# Editing a minibinder against a phosphodiesterase delta domain

A tryptophan sits midway along the target strand that this 71-residue minibinder lies beside. The target is a GMP phosphodiesterase delta subunit domain-containing protein from Alveolata. All structures and binding changes here are computed predictions, not measurements.

Target: MYPASAKKAAKAPTKGKGNPSSSAPLPEWKHAKAAREGFRINEMKMKNAETGEVLWHCGEWDHRRSETSARIPKAILNCRVVAREISFSSRESMKALRMKQNILFDGDLLEEWCFDFGFVIPGSTNSWEQTIEAAEQSEMIPAETLSGNILIETEFFDGPNLISQSKVRIFYV

Starting binder: MVKKIREKVKTKLKNKDSGDFVRVLRSYEYDLDGDEPEIEFEISFRGDSEEFREIVEEFEENIEELLRRLQ

Predicted starting complex, target first:
């Protein structure tokens, strides 16, 4: 005989009177909404990781914009090691934050990246940096061809739930 | 044409009342082909409240257990 130890889960929304562990958990849609409302991208940077030179910087992202522009020195195309740093804060916990990045050239998908952050501590401020080392020198598309035609779409998810989205059009100067 | 990827995560938590804080650094390094990243974990505590000291003592006990498991 196997004893049942499962806890009963309630599906009704809570109106803010619940005690911890003794009341129904919040519905997933309500937690996802709160997570989106409490999520902020504070700052983004691109650096030459070999020299430490900051090549591009953006302050707090305004999620109401459909697209923003970034003017990045064309020298970045010759960097062996490039770092991208994102600073973000979250009021709510998130169990499985991940970031998906699509790099589009003239609408066509060139690259797709997915990075797993994992658990996000409520009330925390986080810095997340990826440093990517190029394998070998390869043929490069000219900056003049890329400029204005590269769009980077970045999406943050907590599991299946979209938390934040941004689109940045790249101009190489 | 990516050879290696390194990820660094820095997390900060600060108690506004006491000024106590915790900083966590997590670093991962992997090839695109690899399934198992190399992992580095660093945690720093700073504070002087009684609650903070209790938390640090509990953390130290967990670290002792971890070290025993690695021998």
């Amino acid at each position: 005989m196997y004893p049942a130890s499962a806890k009963k889960a309630a599906k009704a929304p809570t109106k803010g009177k619940g005690n911890p562990s003794s009341s129904a958990p919040l519905p997933e849609w309500k937690h996802a909404k709160a997570a989106r409302e409490g999520f902020r991208i504070n700052e983004m940077k691109m650096k030459n990781a070999e020299t430490g030179e900051v090549l591009w910087h953006c302050g707090e992202w305004d999620h109401r914009r459909s697209e923003t522009s970034a003017r990045i020195p064309k020298a970045i195309l010759n960097c062996r090691v490039v770092a991208r740093e994102i600073s973000f804060s979250s009021r709510e916990s998130m169990k499985a934050l991940r970031m998906k990045q699509n790099i589009l050239f003239d609408g066509d998908l060139l690259e797709e990246w997915c990075f797993d952050f994992g658990f996000v501590i409520p009330g925390s401020t986080n810095s997340w940096e990826q440093t990517i080392e190029a394998a070998e020198q390869s043929e490069m598309i000219p900056a003049e061809t890329l400029s204005g035609n590269i769009l980077i779409e970045t999406e943050f998810f907590d599991g299946p739930n979209l938390i934040s989205q941004s689109k940045v059009r790249i101009f190489y100067v | 044409m990516v050879k290696k990827i390194r990820e660094k995560v820095k997390t900060k938590l600060k108690n506004k009342d006491s000024g106590d804080f915790v900083r966590v650094l997590r670093s991962y390094e992997y090839d695109l082909d690899g399934d198992e990243p190399e992992i580095e974990f660093e945690i720093s505590f700073r504070g002087d409240s009684e609650e903070f000291r209790e938390i640090v003592e509990e953390f130290e006990e967990n670290i002792e257990e971890l070290l025993r498991r690695l021998q």

Every edit is made to the binder's working design, the best so far.

## Candidate 1

Problem: Is any binding penalty predicted from Met1→Val and Lys12→Tyr?

Solution: Yes, a penalty. Binder Met1, at the chain's tip, and Lys12, in the first strand, make backbone hydrogen bonds to target Ala135 and Thr125. The candidate cannot be placed reliably, and backbone contacts alone do not explain why.

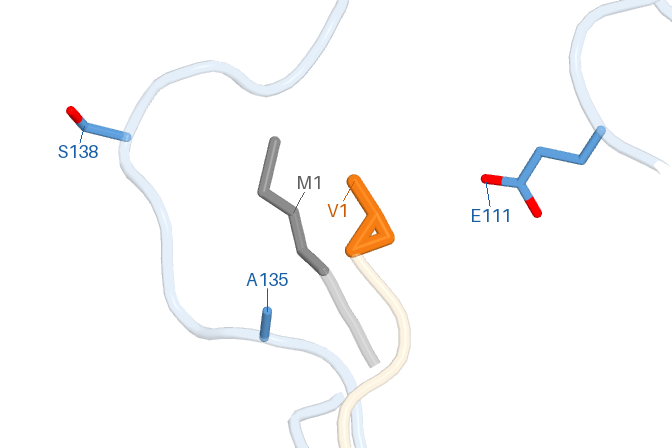
Met1→Val near target Ala135, with the old side chain gray, the new one orange and target residues blue. These views use one predicted model apiece and draw its polar contacts as dashes; the description keeps to bonds found in a majority of the models.

## Candidate 2

Problem: Is this binder improved by Thr11→Ser and Arg26→Gln?

Solution: It appears not; predicted binding worsens. Binder Thr11 hydrogen-bonds to and rests against target Asn126, while second-strand Arg26 grazes target Phe117 and Phe119. A methyl group and a charge disappear together, and with the placement now uncertain, neither can be singled out.

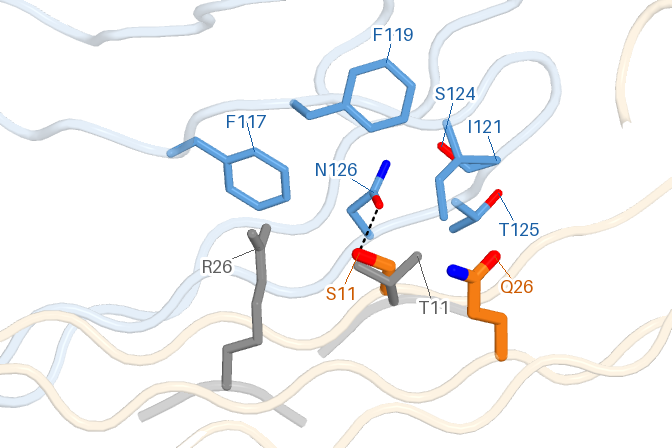
Thr11→Ser and Arg26→Gln near target Phe117, Phe119 and Asn126.

## Candidate 3

Problem: Where does Leu13→Ala with Tyr30→Arg stand in predicted binding?

Solution: Behind the working design, with no dependable docking. Binder Leu13 lies against target Ile121, Gly123 and Ser124; second-strand Tyr30 brushes target Phe115. Alanine may be too short, or arginine unwelcome near the ring.

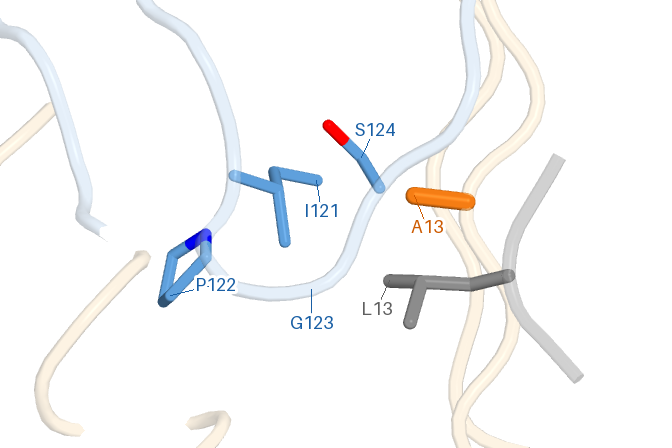
Leu13→Ala near target Ile121, Gly123 and Ser124.

## Candidate 4

Problem: Is the candidate with Glu7→Arg and Lys10→Leu expected to bind worse?

Solution: Yes, far worse, and its position is unresolved. Binder Glu7 touches target Phe115 and hydrogen-bonds to target Trp128 and Gln130; binder Lys10 pairs with target Ser127 through the backbone. Replacing an acceptor side chain with a positive donor plausibly breaks Glu7's bonds, though leucine may contribute.

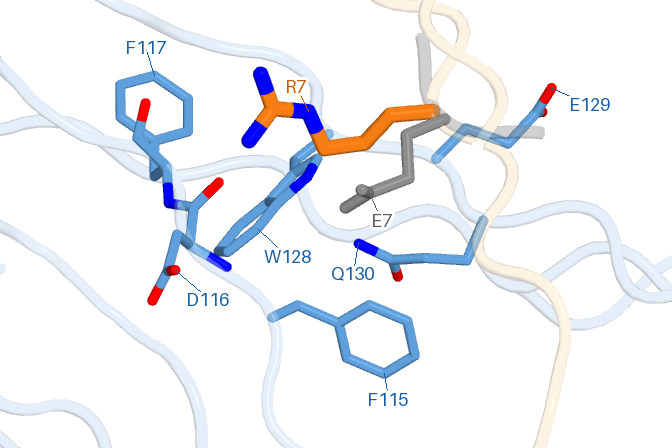
Glu7→Arg, overlaid on the earlier pose, near target Phe115, Trp128 and Gln130.

## Candidate 5

Problem: If built, would Glu7→Lys with Tyr30→Arg be predicted to beat the working design?

Solution: Probably not; it would fall short. No trustworthy complex emerges. Lysine cannot accept a hydrogen bond from target Trp128 as glutamate can. Both charge reversals thus accompany losses, but Tyr30→Arg also recurs, so the blame stays shared.

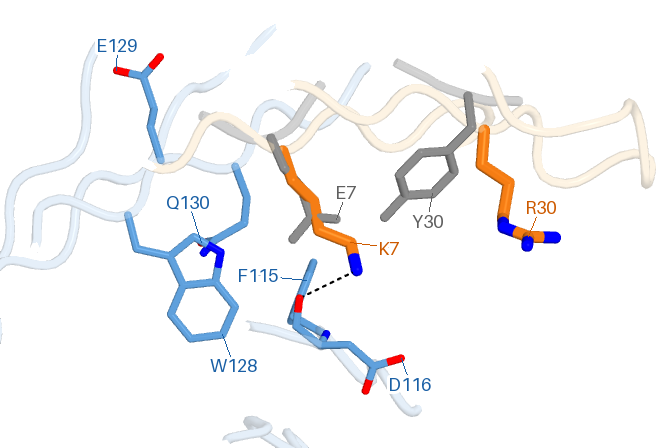
Glu7→Lys and Tyr30→Arg near target Phe115, Trp128 and Gln130.

## Candidate 6

Problem: Does the model assign a binding penalty to Lys3→Ala and Lys10→Arg?

Solution: None, and no bonus either. These first-strand positions keep their backbone bonds to target Glu133 and Ser127, which need no particular side chain. Binder Ala3 also touches target Ala135, without evident benefit. The working design stays.

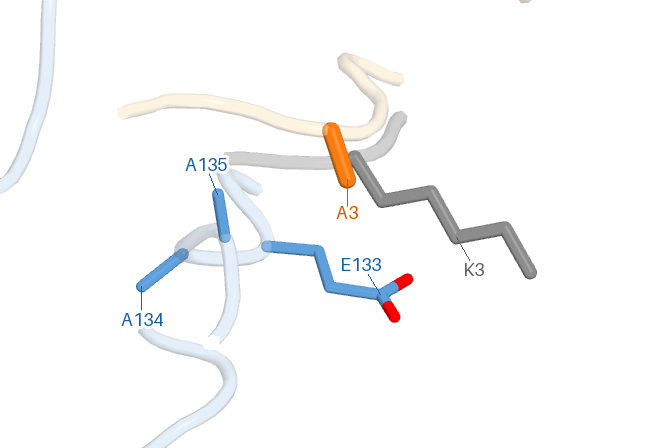
Lys3→Ala near target Glu133 and Ala135, with the old binder overlaid on the new pose.

## Candidate 7

Problem: Do Lys8→Met and Val9→Asn improve the binder?

Solution: Apparently not; modelled binding weakens and the arrangement becomes doubtful. Binder Lys8 pairs by backbone with target Glu129, while binder Val9 nestles against target Phe117 and Trp128. Polar asparagine probably suits those rings poorly, though it is not tested alone.

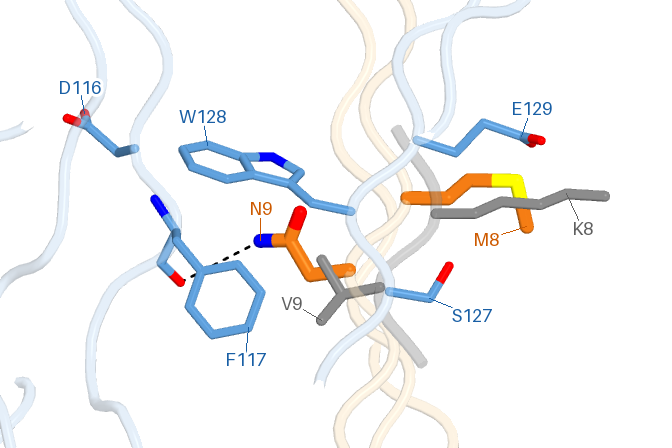
Val9→Asn and Lys8→Met near target Phe117, Trp128 and Glu129.

## Candidate 8

Problem: How does Val9→Lys with Leu13→Val compare in expected binding?

Solution: It trails the working design, without a reliable placement. Binder position 9 brings a charge to the patch at target Phe117 and Trp128, and position 13 has less reach toward target Ile121. Either could weaken the nonpolar contact.

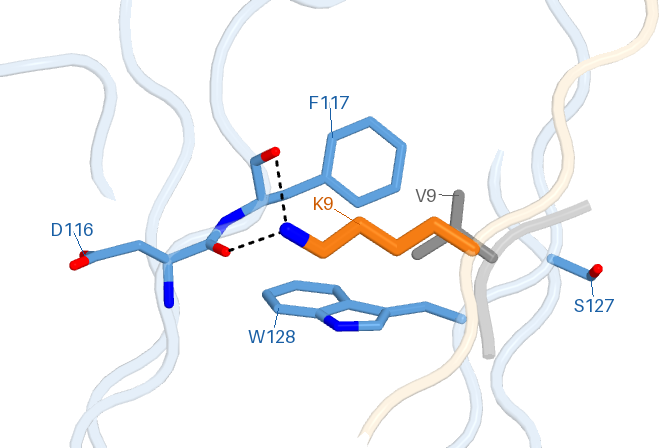
Val9→Lys near target Phe117 and Trp128.

## Candidate 9

Problem: Will Met1→Gln with Lys8→Gly bind worse, by prediction?

Solution: Yes, worse. The original binder residues make backbone bonds to target Ala135 and Glu129; the candidate's contacts are uncertain. Flexible glycine might loosen the strand, but the other edit remains a suspect too.

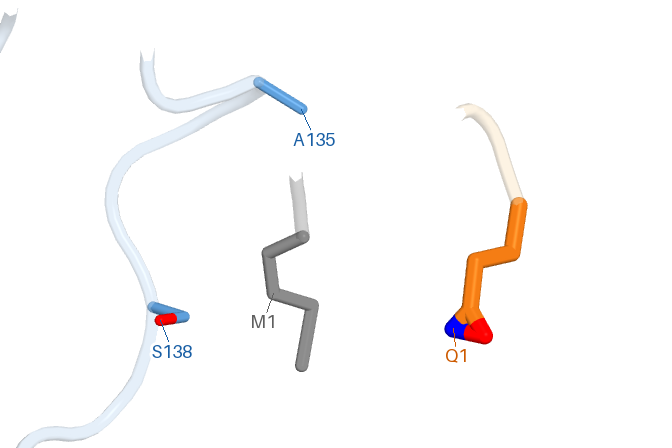
Met1→Gln, overlaid on the earlier pose, near target Ala135 and Ser138.

## Candidate 10

Problem: Would Lys4→Ser with Lys12→Arg outdo the working design in predicted binding?

Solution: Probably not; they would be about even. Backbone bonds to target Glu133 and Thr125 persist, and binder Ser4 adds a hydrogen bond to Glu133. However, the binder shifts and its loop residue Leu32 leaves target Trp113, perhaps offsetting that gain. Neither edit is kept.

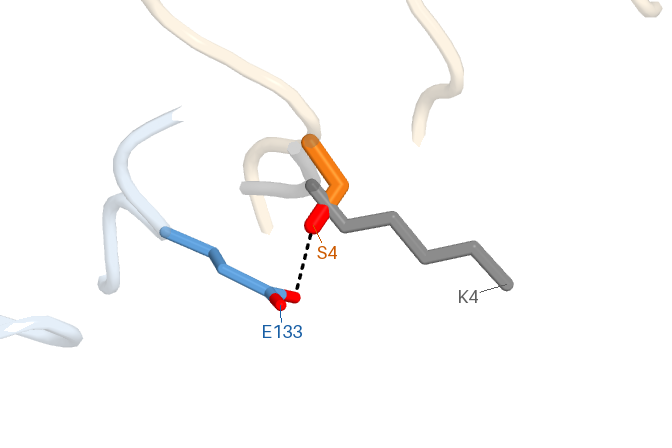
Lys4→Ser beside target Glu133, with the old binder overlaid on the new pose.

## Candidate 11

Problem: Is there a computed binding penalty for Phe59→Leu and Leu66→Arg?

Solution: None; there is a large bonus. Neither of these helix positions previously holds a steady target contact. Now binder Leu59 fits against target Phe119 and Ile121, and binder Arg66 hydrogen-bonds to the backbone of target Asp116.

As the binder shifts, its Ile55, Glu58 and Asn62 meet target Ile121, Phe119 and Gly118 respectively, although its Glu7 loses the hydrogen bond to target Gln130. Recruiting the helix as a second binding surface probably explains the gain. Both edits enter the working design.

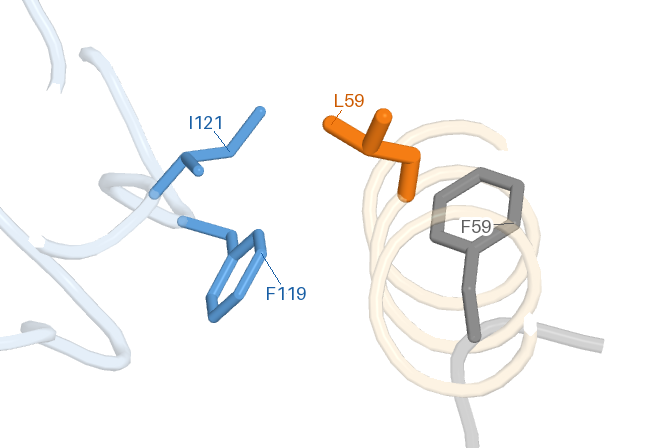
Phe59→Leu near target Phe119 and Ile121, with the old binder overlaid on the new pose.

## Candidate 12

Problem: Is the binder improved by Lys3→Tyr and Val9→Ile?

Solution: It appears so; predicted binding strengthens. Binder position 3 trades contacts with target Glu133 and Ala135 for a hydrogen bond to the backbone of target Ser5 and packing against target Ala6 and Ala134. Binder Ile9 keeps valine's partners, target Phe117 and Trp128, and its extra carbon may fill the space better.

In the shifted complex, binder Arg26 bonds to the backbone of target Phe119, while binder Met1 and Val2 lose contacts. Both edits carry forward, sharing the credit.

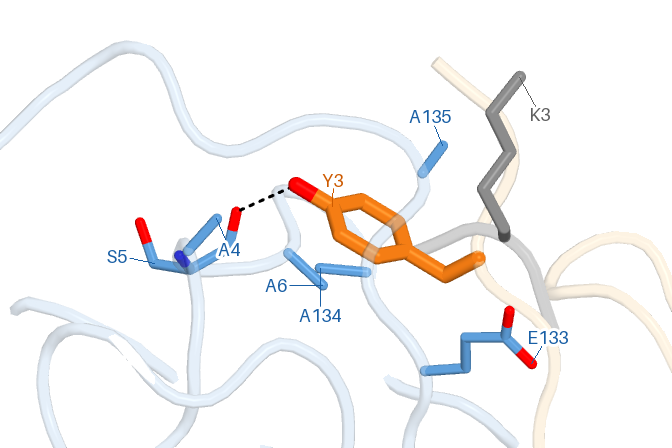
Lys3→Tyr near target Ser5, Ala6 and Ala134, with the old binder overlaid on the new pose.

## Candidate 13

Problem: Where do Tyr3→Arg and Leu32→Ile leave predicted binding?

Solution: Far behind the working design. Binder Arg3 makes a backbone bond to target Glu133 but lacks tyrosine's contacts with target Ser5, Ala6 and Ala134. Binder position 32 goes from skimming target Lys8 to touching target Ala10, and binder Arg26 leaves target Phe117. Losing the ring seems the likelier cause.

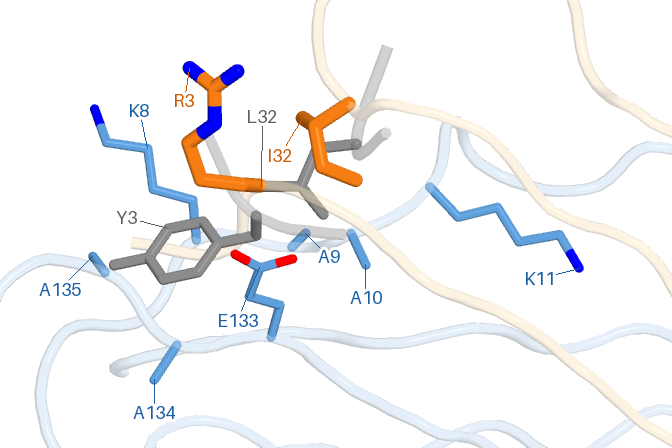
Tyr3→Arg and Leu32→Ile near target Lys8, Ala10, Glu133 and Ala134.

## Candidate 14

Problem: Are Val2→Lys and Thr11→Ser expected to make binding worse?

Solution: No, better. Binder Val2 only skims target Glu133 through Ala135, whereas Lys2 forms a backbone bond to Ala135, perhaps securing the strand's end. Binder Ser11 loses threonine's packing but keeps the hydrogen bond to target Asn126. Serine is evidently tolerable here, which casts some suspicion on Arg26→Gln in candidate 2. Both edits join the working design.

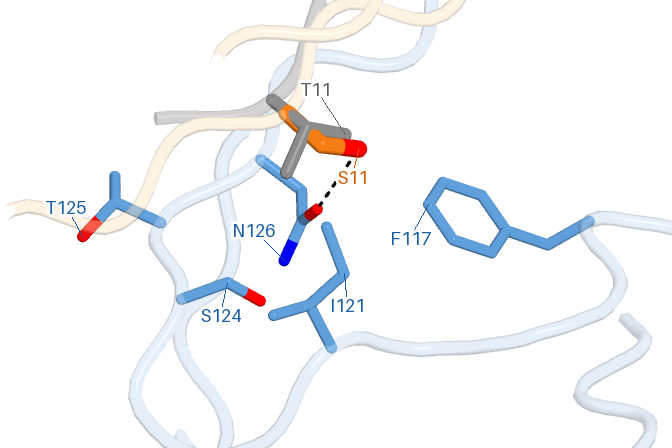
Thr11→Ser near target Asn126.

## Candidate 15

Problem: Once built, would Tyr3→Leu with Arg69→Lys be expected to bind better than the working design?

Solution: Probably not; it would fall far short. Binder Tyr3 now spans target Ser5, Trp113, Ile132 and Ala134, but leucine reaches only Ile132. On the binder's helix, Arg69 forms a salt bridge with target Asp116 that the shorter lysine does not maintain. The binder shifts, and either loss could matter.

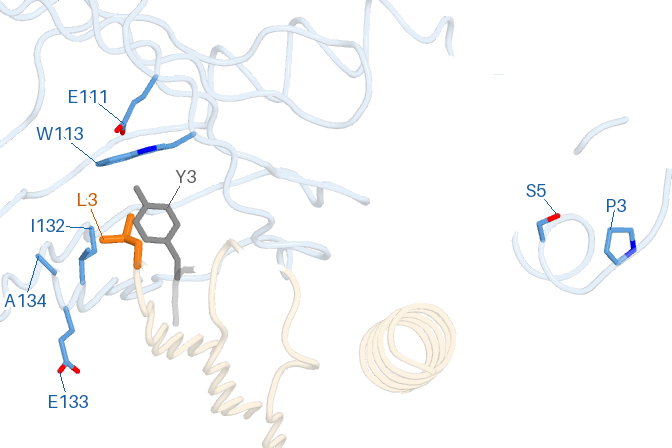
Tyr3→Leu near target Ser5, Trp113, Ile132 and Ala134.

## Candidate 16

Problem: Do Lys12→Ala and Arg23→Glu carry a predicted binding penalty?

Solution: Yes, they do. Binder Ala12 keeps the backbone bond to target Thr125, and second-strand position 23 has no lasting target contact either way, so the cause looks indirect. The binder shifts, gaining contacts along its first strand while its Leu13, Arg26 and Asn62 lose theirs with target Gly123, Phe119 and Gly118 respectively.

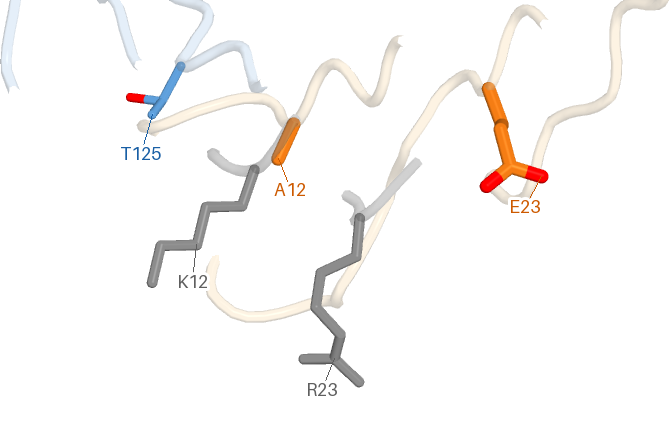
Lys12→Ala and Arg23→Glu, with target Thr125.

## What the predictions favor

Candidate 14 is the best overall, with predicted binding far better than the start and a confidently modelled interface. It carries Val2→Lys, Lys3→Tyr, Val9→Ile, Thr11→Ser, Phe59→Leu and Leu66→Arg.

Final binder: MKYKIREKIKSKLKNKDSGDFVRVLRSYEYDLDGDEPEIEFEISFRGDSEEFREIVEELEENIEERLRRLQ

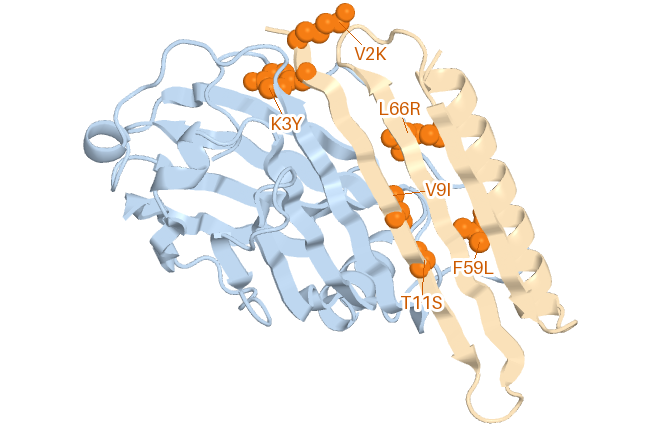
The final complex, with the target pale blue, the binder pale orange and changed side chains as orange spheres.

The predictions favor a binder strand whose even positions, 2 through 12, pair by backbone with the target from Ala135 to Thr125. Between them, they favor tyrosine at 3 against target Trp113 and Ile132, glutamate at 7 bonding to target Trp128, and a hydroxyl at 11 for target Asn126. Branched nonpolar residues suit position 9, on target Phe117 and Trp128, and position 13, where leucine reaches target Ile121.

They also favor a helix that presents leucine at 59 to target Phe119 and Ile121, and arginines at 66 and 69 to target Asp116, with binder Arg26 bonding to the backbone of Phe119.

Since the edits come in pairs, the cautions are inferences: avoid losing the ring at binder position 3, a positive charge at 7, polar residues at 9, shorter side chains at 13 or 69, and glycine within the pairing strand.